Mutational analysis of a nanobody designed against a Steinernema dynein light chain

The target was a dynein light chain from Steinernema, possibly a single domain of the full protein. The site was a largely helical surface on which nonpolar patches lay among acidic and basic side chains. All structures and outcomes were computed rather than measured, with each effect resting on the score given to a predicted interface.

Target sequence: MTVSSPKNKYSLDATELRPMIQKCSMPPEMRDYAVKMSSTFIQRQMTDDDVARELRSAFDQKFGRGWNVIVGRDFGEFVSHFRQRYIFFYVGRSAIVIYKCPS

Starting nanobody sequence: QVQLVESGGGVVQPGRSLRLSCAASGSTDNIFGMGWYRQAPGKQRELVASIYVHSGKTNYADSVKGRFTISRDNSKNTMYLQMNSLKPEDTAVYYCYANALIFGDGLGGTSYKYWGQGTQVTVSS

Structure prediction before any mutation:
Amino acid sequence: MTVSSPKNKYSLDATELRPMIQKCSMPPEMRDYAVKMSSTFIQRQMTDDDVARELRSAFDQKFGRGWNVIVGRDFGEFVSHFRQRYIFFYVGRSAIVIYKCPS
Amino acid sequence: QVQLVESGGGVVQPGRSLRLSCAASGSTDNIFGMGWYRQAPGKQRELVASIYVHSGKTNYADSVKGRFTISRDNSKNTMYLQMNSLKPEDTAVYYCYANALIFGDGLGGTSYKYWGQGTQVTVSS
Repeated sequence: MTVSSPKNKYSLDATELRPMIQKCSMPPEMRDYAVKMSSTFIQRQMTDDDVARELRSAFDQKFGRGWNVIVGRDFGEFVSHFRQRYIFFYVGRSAIVIYKCPS
Repeated sequence: QVQLVESGGGVVQPGRSLRLSCAASGSTDNIFGMGWYRQAPGKQRELVASIYVHSGKTNYADSVKGRFTISRDNSKNTMYLQMNSLKPEDTAVYYCYANALIFGDGLGGTSYKYWGQGTQVTVSS
């Protein structure tokens, strides 16, 4: 009989959701960090609010203060112009925007 | 690699308090979440409390809300579980865990969960 072991104790998730970048002005390191964290959080089924809070705090800590994060499924975006500090992407059904306002 | 060492377990009477500690060492920079599970004999392991590393957001099982408090000292990479008003039903082995990001294998949602060895908490009269 084909009884599978319990998933995810110490295993990688081979069925991970692939990110779909829509717009990005971020440098490669910053972009990859945003996408990797978000993909991990969504796969771990964190709520939209928890994803947004953790991402914003992580970005403030790593890249300086002033970051904003929006997480949702069906929203239009109309954000202020932000040079090189903006990304919009999907992980599954989750739409994620990370951006920094000028100080 | 992350190593987790629990301490603070013991035998106490009902209504008393214990504080568990979980010290994290090794490659801790990629940890984004930590918490405690417990397992009583013959039962499944259950989540007790968790904390997100960057935001500090906490979550609790209903059975411990108002009695247990999870916290974290970023400077020492140490997580605590303050357990007040202990009941016999809290008797279990308590395991700390840490979730860490894995880089270098693509941009998908890859993470790893590390476990401590467990510390026994026994609440009996």

Residues were numbered sequentially along each chain, without an antibody scheme. All mutations were in the nanobody, and each mutant was compared with the parent sequence, the best design up to that point.

His54Phe altered a CDR2 histidine that lay against target Glu54, Ser57 and Ala58 and hydrogen-bonded to Gln61. The mutant ranked better and became the parent sequence. Phenylalanine gave up the side-chain hydrogen bond, kept the backbone bonds to target Glu54 and Gln61, and reached Met37 and Phe41. Covering this nonpolar patch was probably worth more than the lost polar contact.

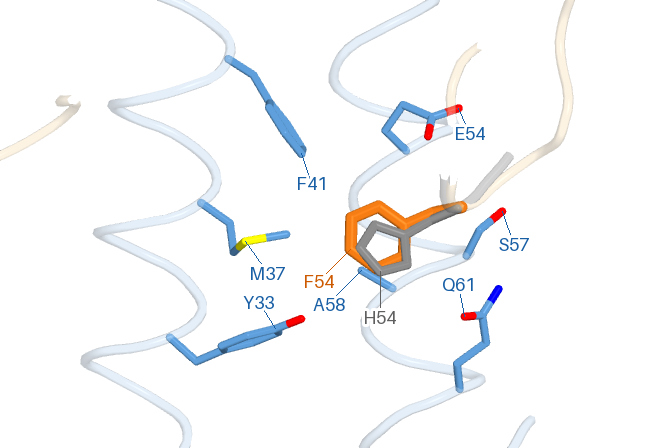
His54Phe near target Met37, Phe41 and Ala58, with the old side chain gray, the new one orange and target residues blue. Here and below, any dashes link polar atoms that lie close in one sampled model; only those that persist from model to model count as bonds in the text.

In CDR3, Gly108Val replaced a glycine that only grazed target Lys36 and Ser39. This mutant was superior by the score and was carried forward. Valine met target Leu17 and Arg18, while the neighbouring nanobody Leu107 gained contact with Pro19 and the Gly109 backbone bonded to Ser39. A compact side chain in place of flexible glycine may have helped settle this stretch of the loop.

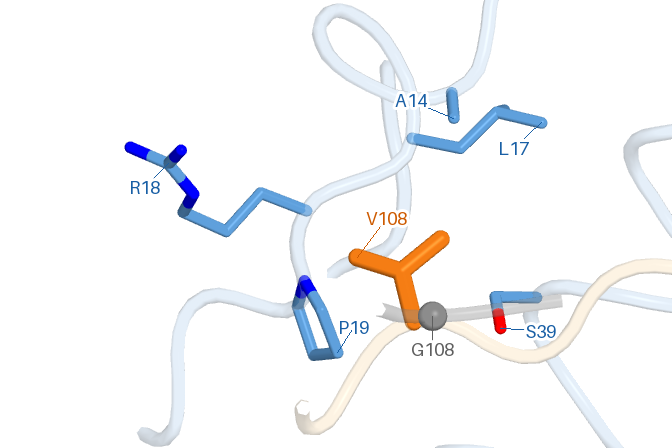
Gly108Val with target Leu17, Arg18 and Pro19.

Ser111Arg exchanged a serine that hydrogen-bonded to target Arg44. It ranked far worse and was discarded. No reliable binding arrangement was predicted, so the cause could only be inferred, but a long cation beside Arg44 would be expected to bring both crowding and repulsion.

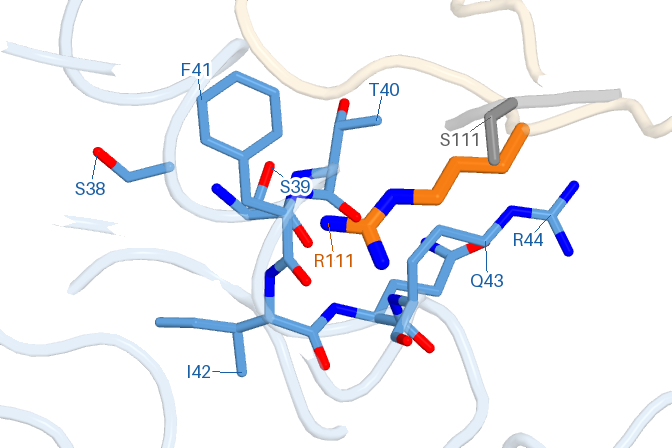
Ser111Arg laid onto the parent pose, near target Thr40, Gln43 and Arg44.

Lys113Glu reversed the charge of a lysine resting against the similarly charged target Arg44. The ranking was essentially unchanged, and the parent sequence was retained. Glutamate did form a salt bridge with Arg44, but such pairs can yield little when water competes for both partners.

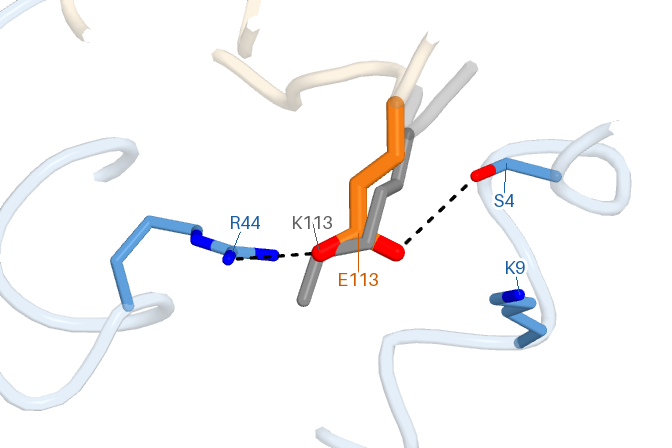
Lys113Glu with target Ser4, Lys9 and Arg44.

Lys113Glu was then combined with Asn99Asp and Thr110Ser. In the parent, Asn99 and Lys113 both touched target Arg44, and the Thr110 backbone bonded to Thr40. The triple mutant ranked better, and all three mutations entered the parent sequence. Asp99 now made the salt bridge to Arg44, Glu113 simply lay against it, and Ser110 preserved the backbone bond, while nanobody Phe32 lost its Arg44 contact. Better charge complementarity was a plausible explanation, although no single mutation could be credited.

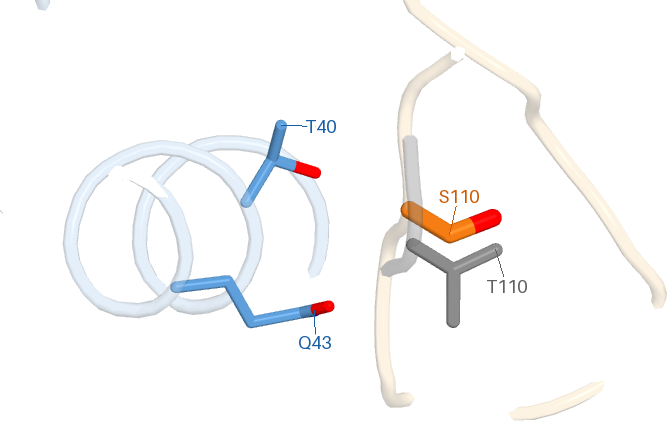
Thr110Ser with target Thr40 and Gln43.

Ser55Lys changed a CDR2 serine that touched target Arg53 and bonded to Glu54 through both backbone and side chain. The result was far inferior by the score and was not kept. The complex could not be modelled with confidence. Although lysine might have paired with the glutamate, it was probably too long for this position and would have brought positive charge close to Arg53.

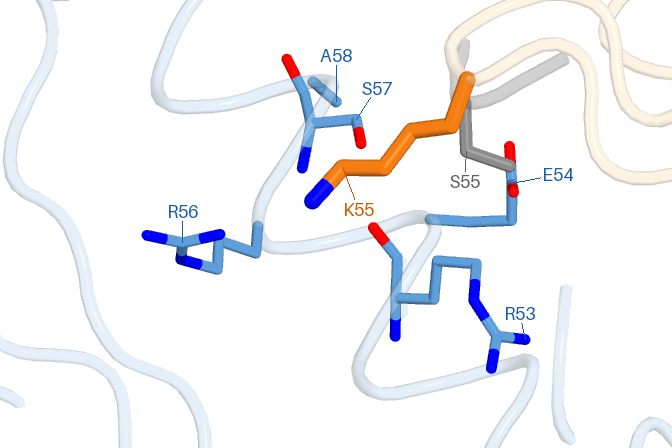
Ser55Lys laid onto the parent pose, near target Arg53, Glu54 and Ser57.

Another mutant joined Phe54Val, Gly104Ile and Leu107Tyr. Phe54 had covered target Met37, Ser57 and Ala58, the Gly104 backbone had bonded to Lys36, and Leu107 had touched Pro19 and Val35. This combination ranked far worse and was dropped. Tyr107 kept the leucine's partners, but Val54 reached only Ser57 and Ile104 merely brushed Ala14. Backbone bonds to target Lys36, Gln43, Glu54 and Gln61 disappeared, and new bonds from nanobody Tyr37 to target Val3 and from Tyr52 to Asp50 evidently did not compensate. The damage could not be assigned to one mutation.

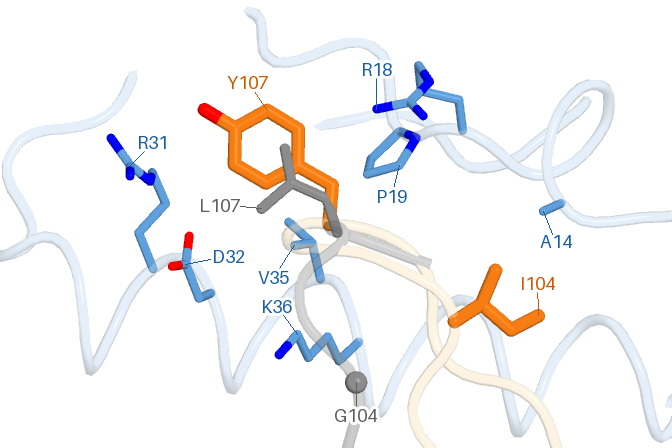
Leu107Tyr and Gly104Ile with target Ala14, Pro19, Val35 and Lys36.

Lys57Asn removed a lysine that formed a salt bridge with target Asp50 while lying against the positively charged Arg53. The mutant was inferior by the score, leaving the parent in place. Asparagine still touched Arg53 and hydrogen-bonded to Asp50, which suggested that the salt bridge had been worth more than relief from the nearby like charge.

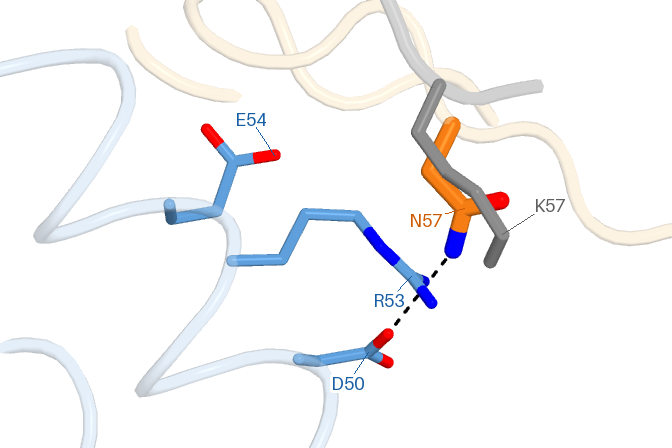
Lys57Asn with target Asp50, Arg53 and Glu54.

Ser55Arg, Leu101Met and Gly106Tyr were introduced together. They affected the serine bonded to target Glu54, a leucine lying on Met37 and Thr40, and a glycine whose backbone bonded to Lys36. The ranking fell sharply, and the mutant was rejected. No trustworthy pose emerged. Arg55 was suspect given the behaviour of lysine there, but either CDR3 mutation could also have contributed.

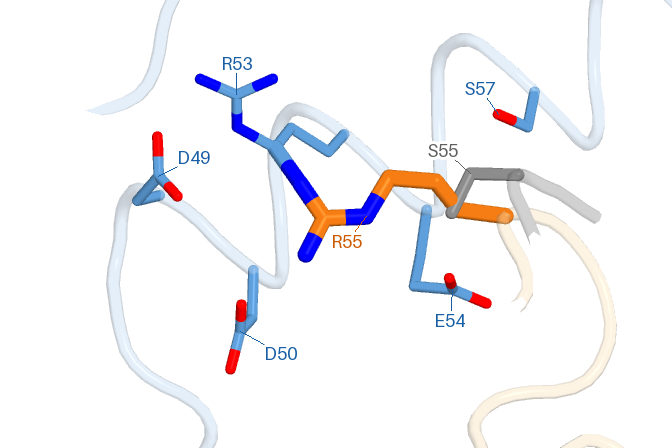
Ser55Arg with target Asp50, Arg53 and Glu54.

Ser55Thr added just a methyl group to the serine beside target Arg53 and Glu54. It ranked far worse, so serine stayed. Threonine preserved both hydrogen bonds to Glu54, although nanobody Lys57 lost contact with target Arg53 and Glu113 with Arg44. These modest rearrangements did not explain so large a penalty, but the results at position 55 together suggested little room for anything bigger than serine.

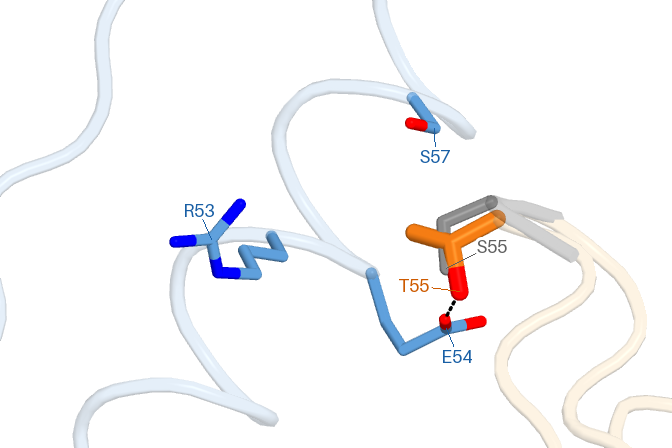
Ser55Thr with target Arg53, Glu54 and Ser57.

Gly106Ala placed a methyl group on a residue whose backbone bonded to target Lys36. The score hardly moved, and the mutation was not adopted. Alanine made only marginal contact with Lys36, and nanobody Val108 no longer reached Leu17. Neither interaction appeared essential, perhaps because the rest of the loop still held it in place.

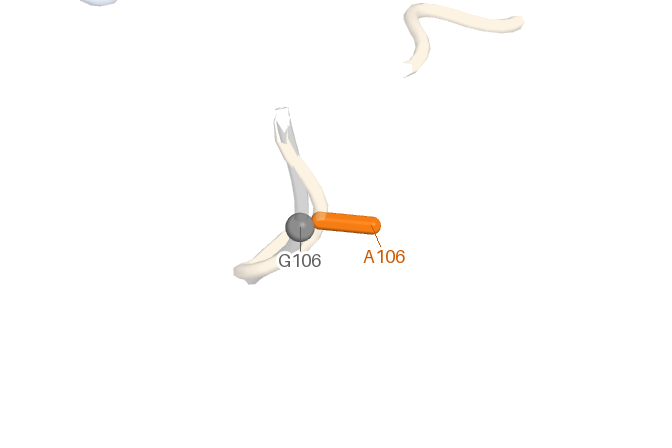
Gly106Ala, with no target residue close enough to be drawn.

Tyr112Phe removed the hydroxyl from a tyrosine that scarcely reached target Arg44. Mutant and parent ranked about equally, and the parent was kept. Phenylalanine was just as peripheral, consistent with the hydroxyl having no role at the interface.

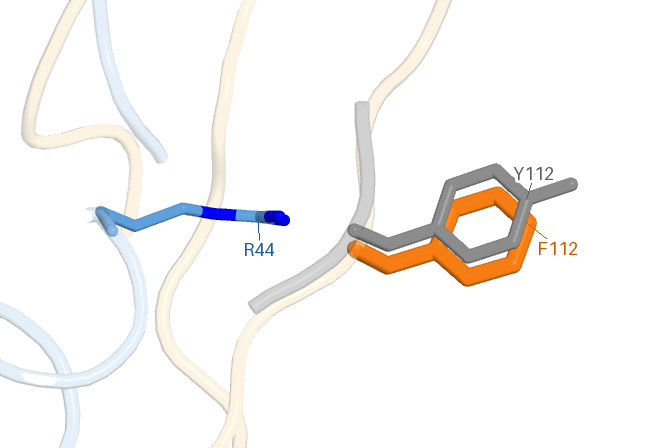
Tyr112Phe with target Arg44.

Val108Pro replaced the valine lying against target Leu17 and Arg18. It was neither superior nor inferior by the score, and valine was retained. The pose shifted, bringing proline onto target Ala14 and Pro19. Nanobody Gly104 and Gly106 lost their bonds to target Lys36, but the backbones of Ile102 and Leu107 took over, and Asp105 added a salt bridge. The loop thus seemed to have comparable alternative ways of engaging this lysine.

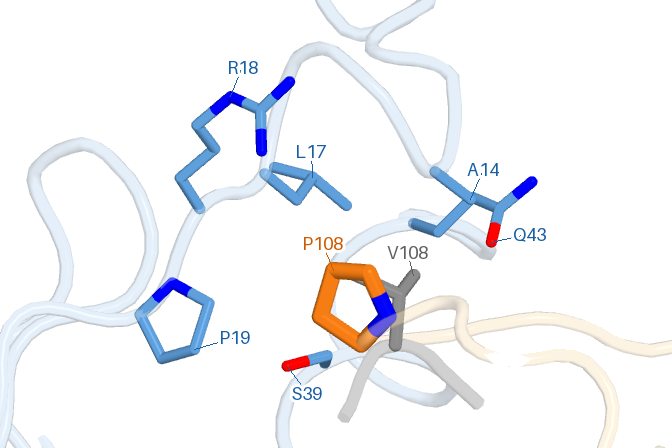
Val108Pro with target Ala14, Leu17, Arg18 and Pro19.

The reversions Phe54His and Asp99Asn were next paired with Val108Thr. The parent residues had, respectively, covered target Met37, formed a salt bridge with Arg44, and touched Leu17 and Arg18. The mutant proved far inferior and was set aside. His54 hydrogen-bonded to target Glu54 but no longer reached Met37, while Asn99 and Thr108 made only glancing contacts. The decline agreed with the earlier advantage of phenylalanine, although the three effects were not separated.

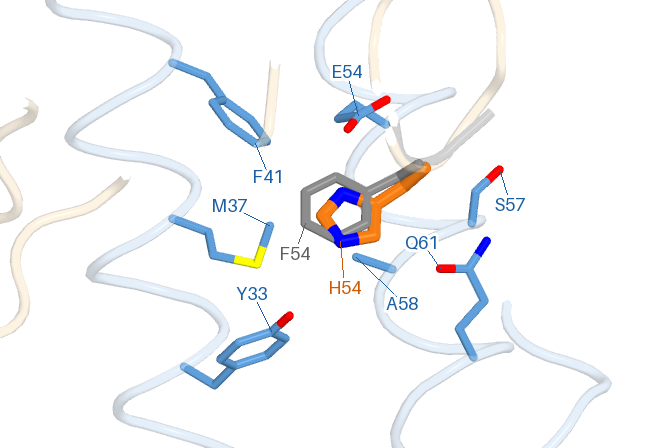
Phe54His with target Met37, Phe41, Glu54 and Gln61.

Phe103Leu reduced an aromatic side chain that rested on target Tyr33 and Lys36. No appreciable change in rank followed, and the parent stood. Leucine had no persistent contact with the target, implying that the ring had contributed little despite its position at the interface.

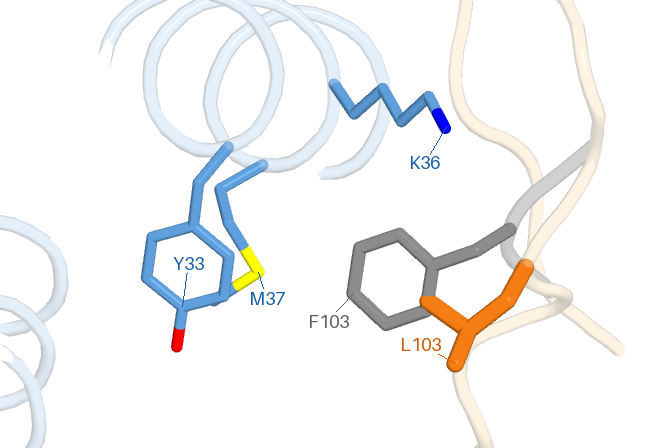
Phe103Leu with target Tyr33, Lys36 and Met37.

Tyr52Leu, Phe54Leu and Leu107Pro were tested as a group. Tyr52 had contacted target Met46, Asp50 and Glu54, Phe54 had covered Met37, Ser57 and Ala58, and Leu107 had touched Pro19 and Val35. This mutant ranked far worse and was abandoned. In a shifted pose, Leu52 kept the tyrosine's partners, but Leu54 lost Met37, Ser57 and the bond to Gln61, and Pro107 had no stable contact. Weaker packing in both loops was a likely cause, with individual contributions unresolved.

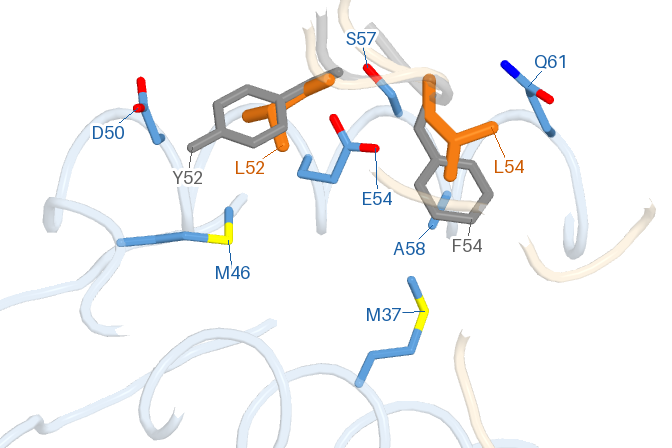
Phe54Leu and Tyr52Leu with target Met37, Met46, Asp50 and Glu54.

Val108Thr was also examined alone, exchanging the valine on target Leu17 and Arg18 for a polar residue of similar shape. It ranked level with the parent and was not taken up. Threonine only skimmed its target neighbours, including Arg18 and Pro19, so close nonpolar packing was apparently unnecessary here. This pointed to the reversions at positions 54 and 99 as the likelier source of the decline in the earlier triple mutant.

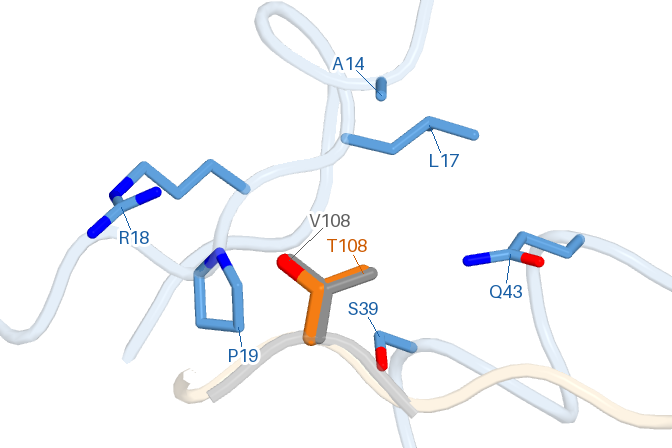
Val108Thr with target Leu17, Arg18, Pro19 and Ser39.

The best design overall carried His54Phe, Asn99Asp, Gly108Val, Thr110Ser and Lys113Glu. It ranked far better than the starting nanobody, and its interface was predicted with confidence.

Final nanobody sequence: QVQLVESGGGVVQPGRSLRLSCAASGSTDNIFGMGWYRQAPGKQRELVASIYVFSGKTNYADSVKGRFTISRDNSKNTMYLQMNSLKPEDTAVYYCYADALIFGDGLVGSSYEYWGQGTQVTVSS

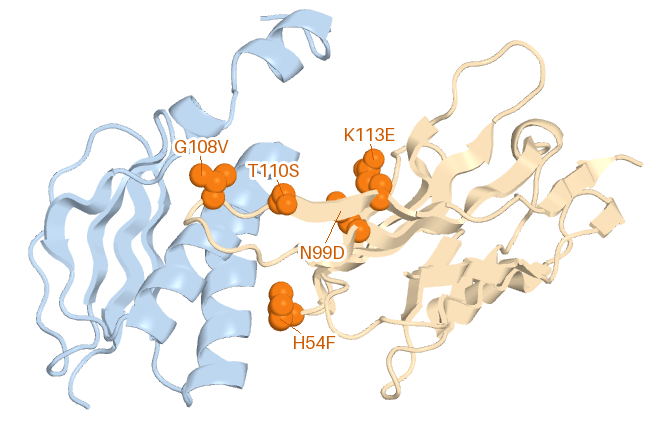
The final complex, with the target pale blue, the nanobody pale orange and side chains differing from the start shown as orange spheres.

For this target, the predictions favored a CDR2 with phenylalanine at position 54 over target Met37 and Ala58, serine at 55 bonded to Glu54, and lysine at 57 paired with Asp50. In CDR3, they favored serine at 111 and an acidic set of partners for target Arg44, with Asp99 supplying the salt bridge, although its benefit was seen only in combination. Position 108 did better with valine than glycine and accepted proline or threonine equally, while positions 103, 106 and 112 tolerated conservative changes. Nanobody Phe32, Tyr52, Leu101 and Leu107 supplied further packing but were never mutated individually. The changes to avoid, by these predictions, were enlarging Ser55, placing arginine at 111, neutralizing Lys57 and, probably, giving up the phenylalanine at 54.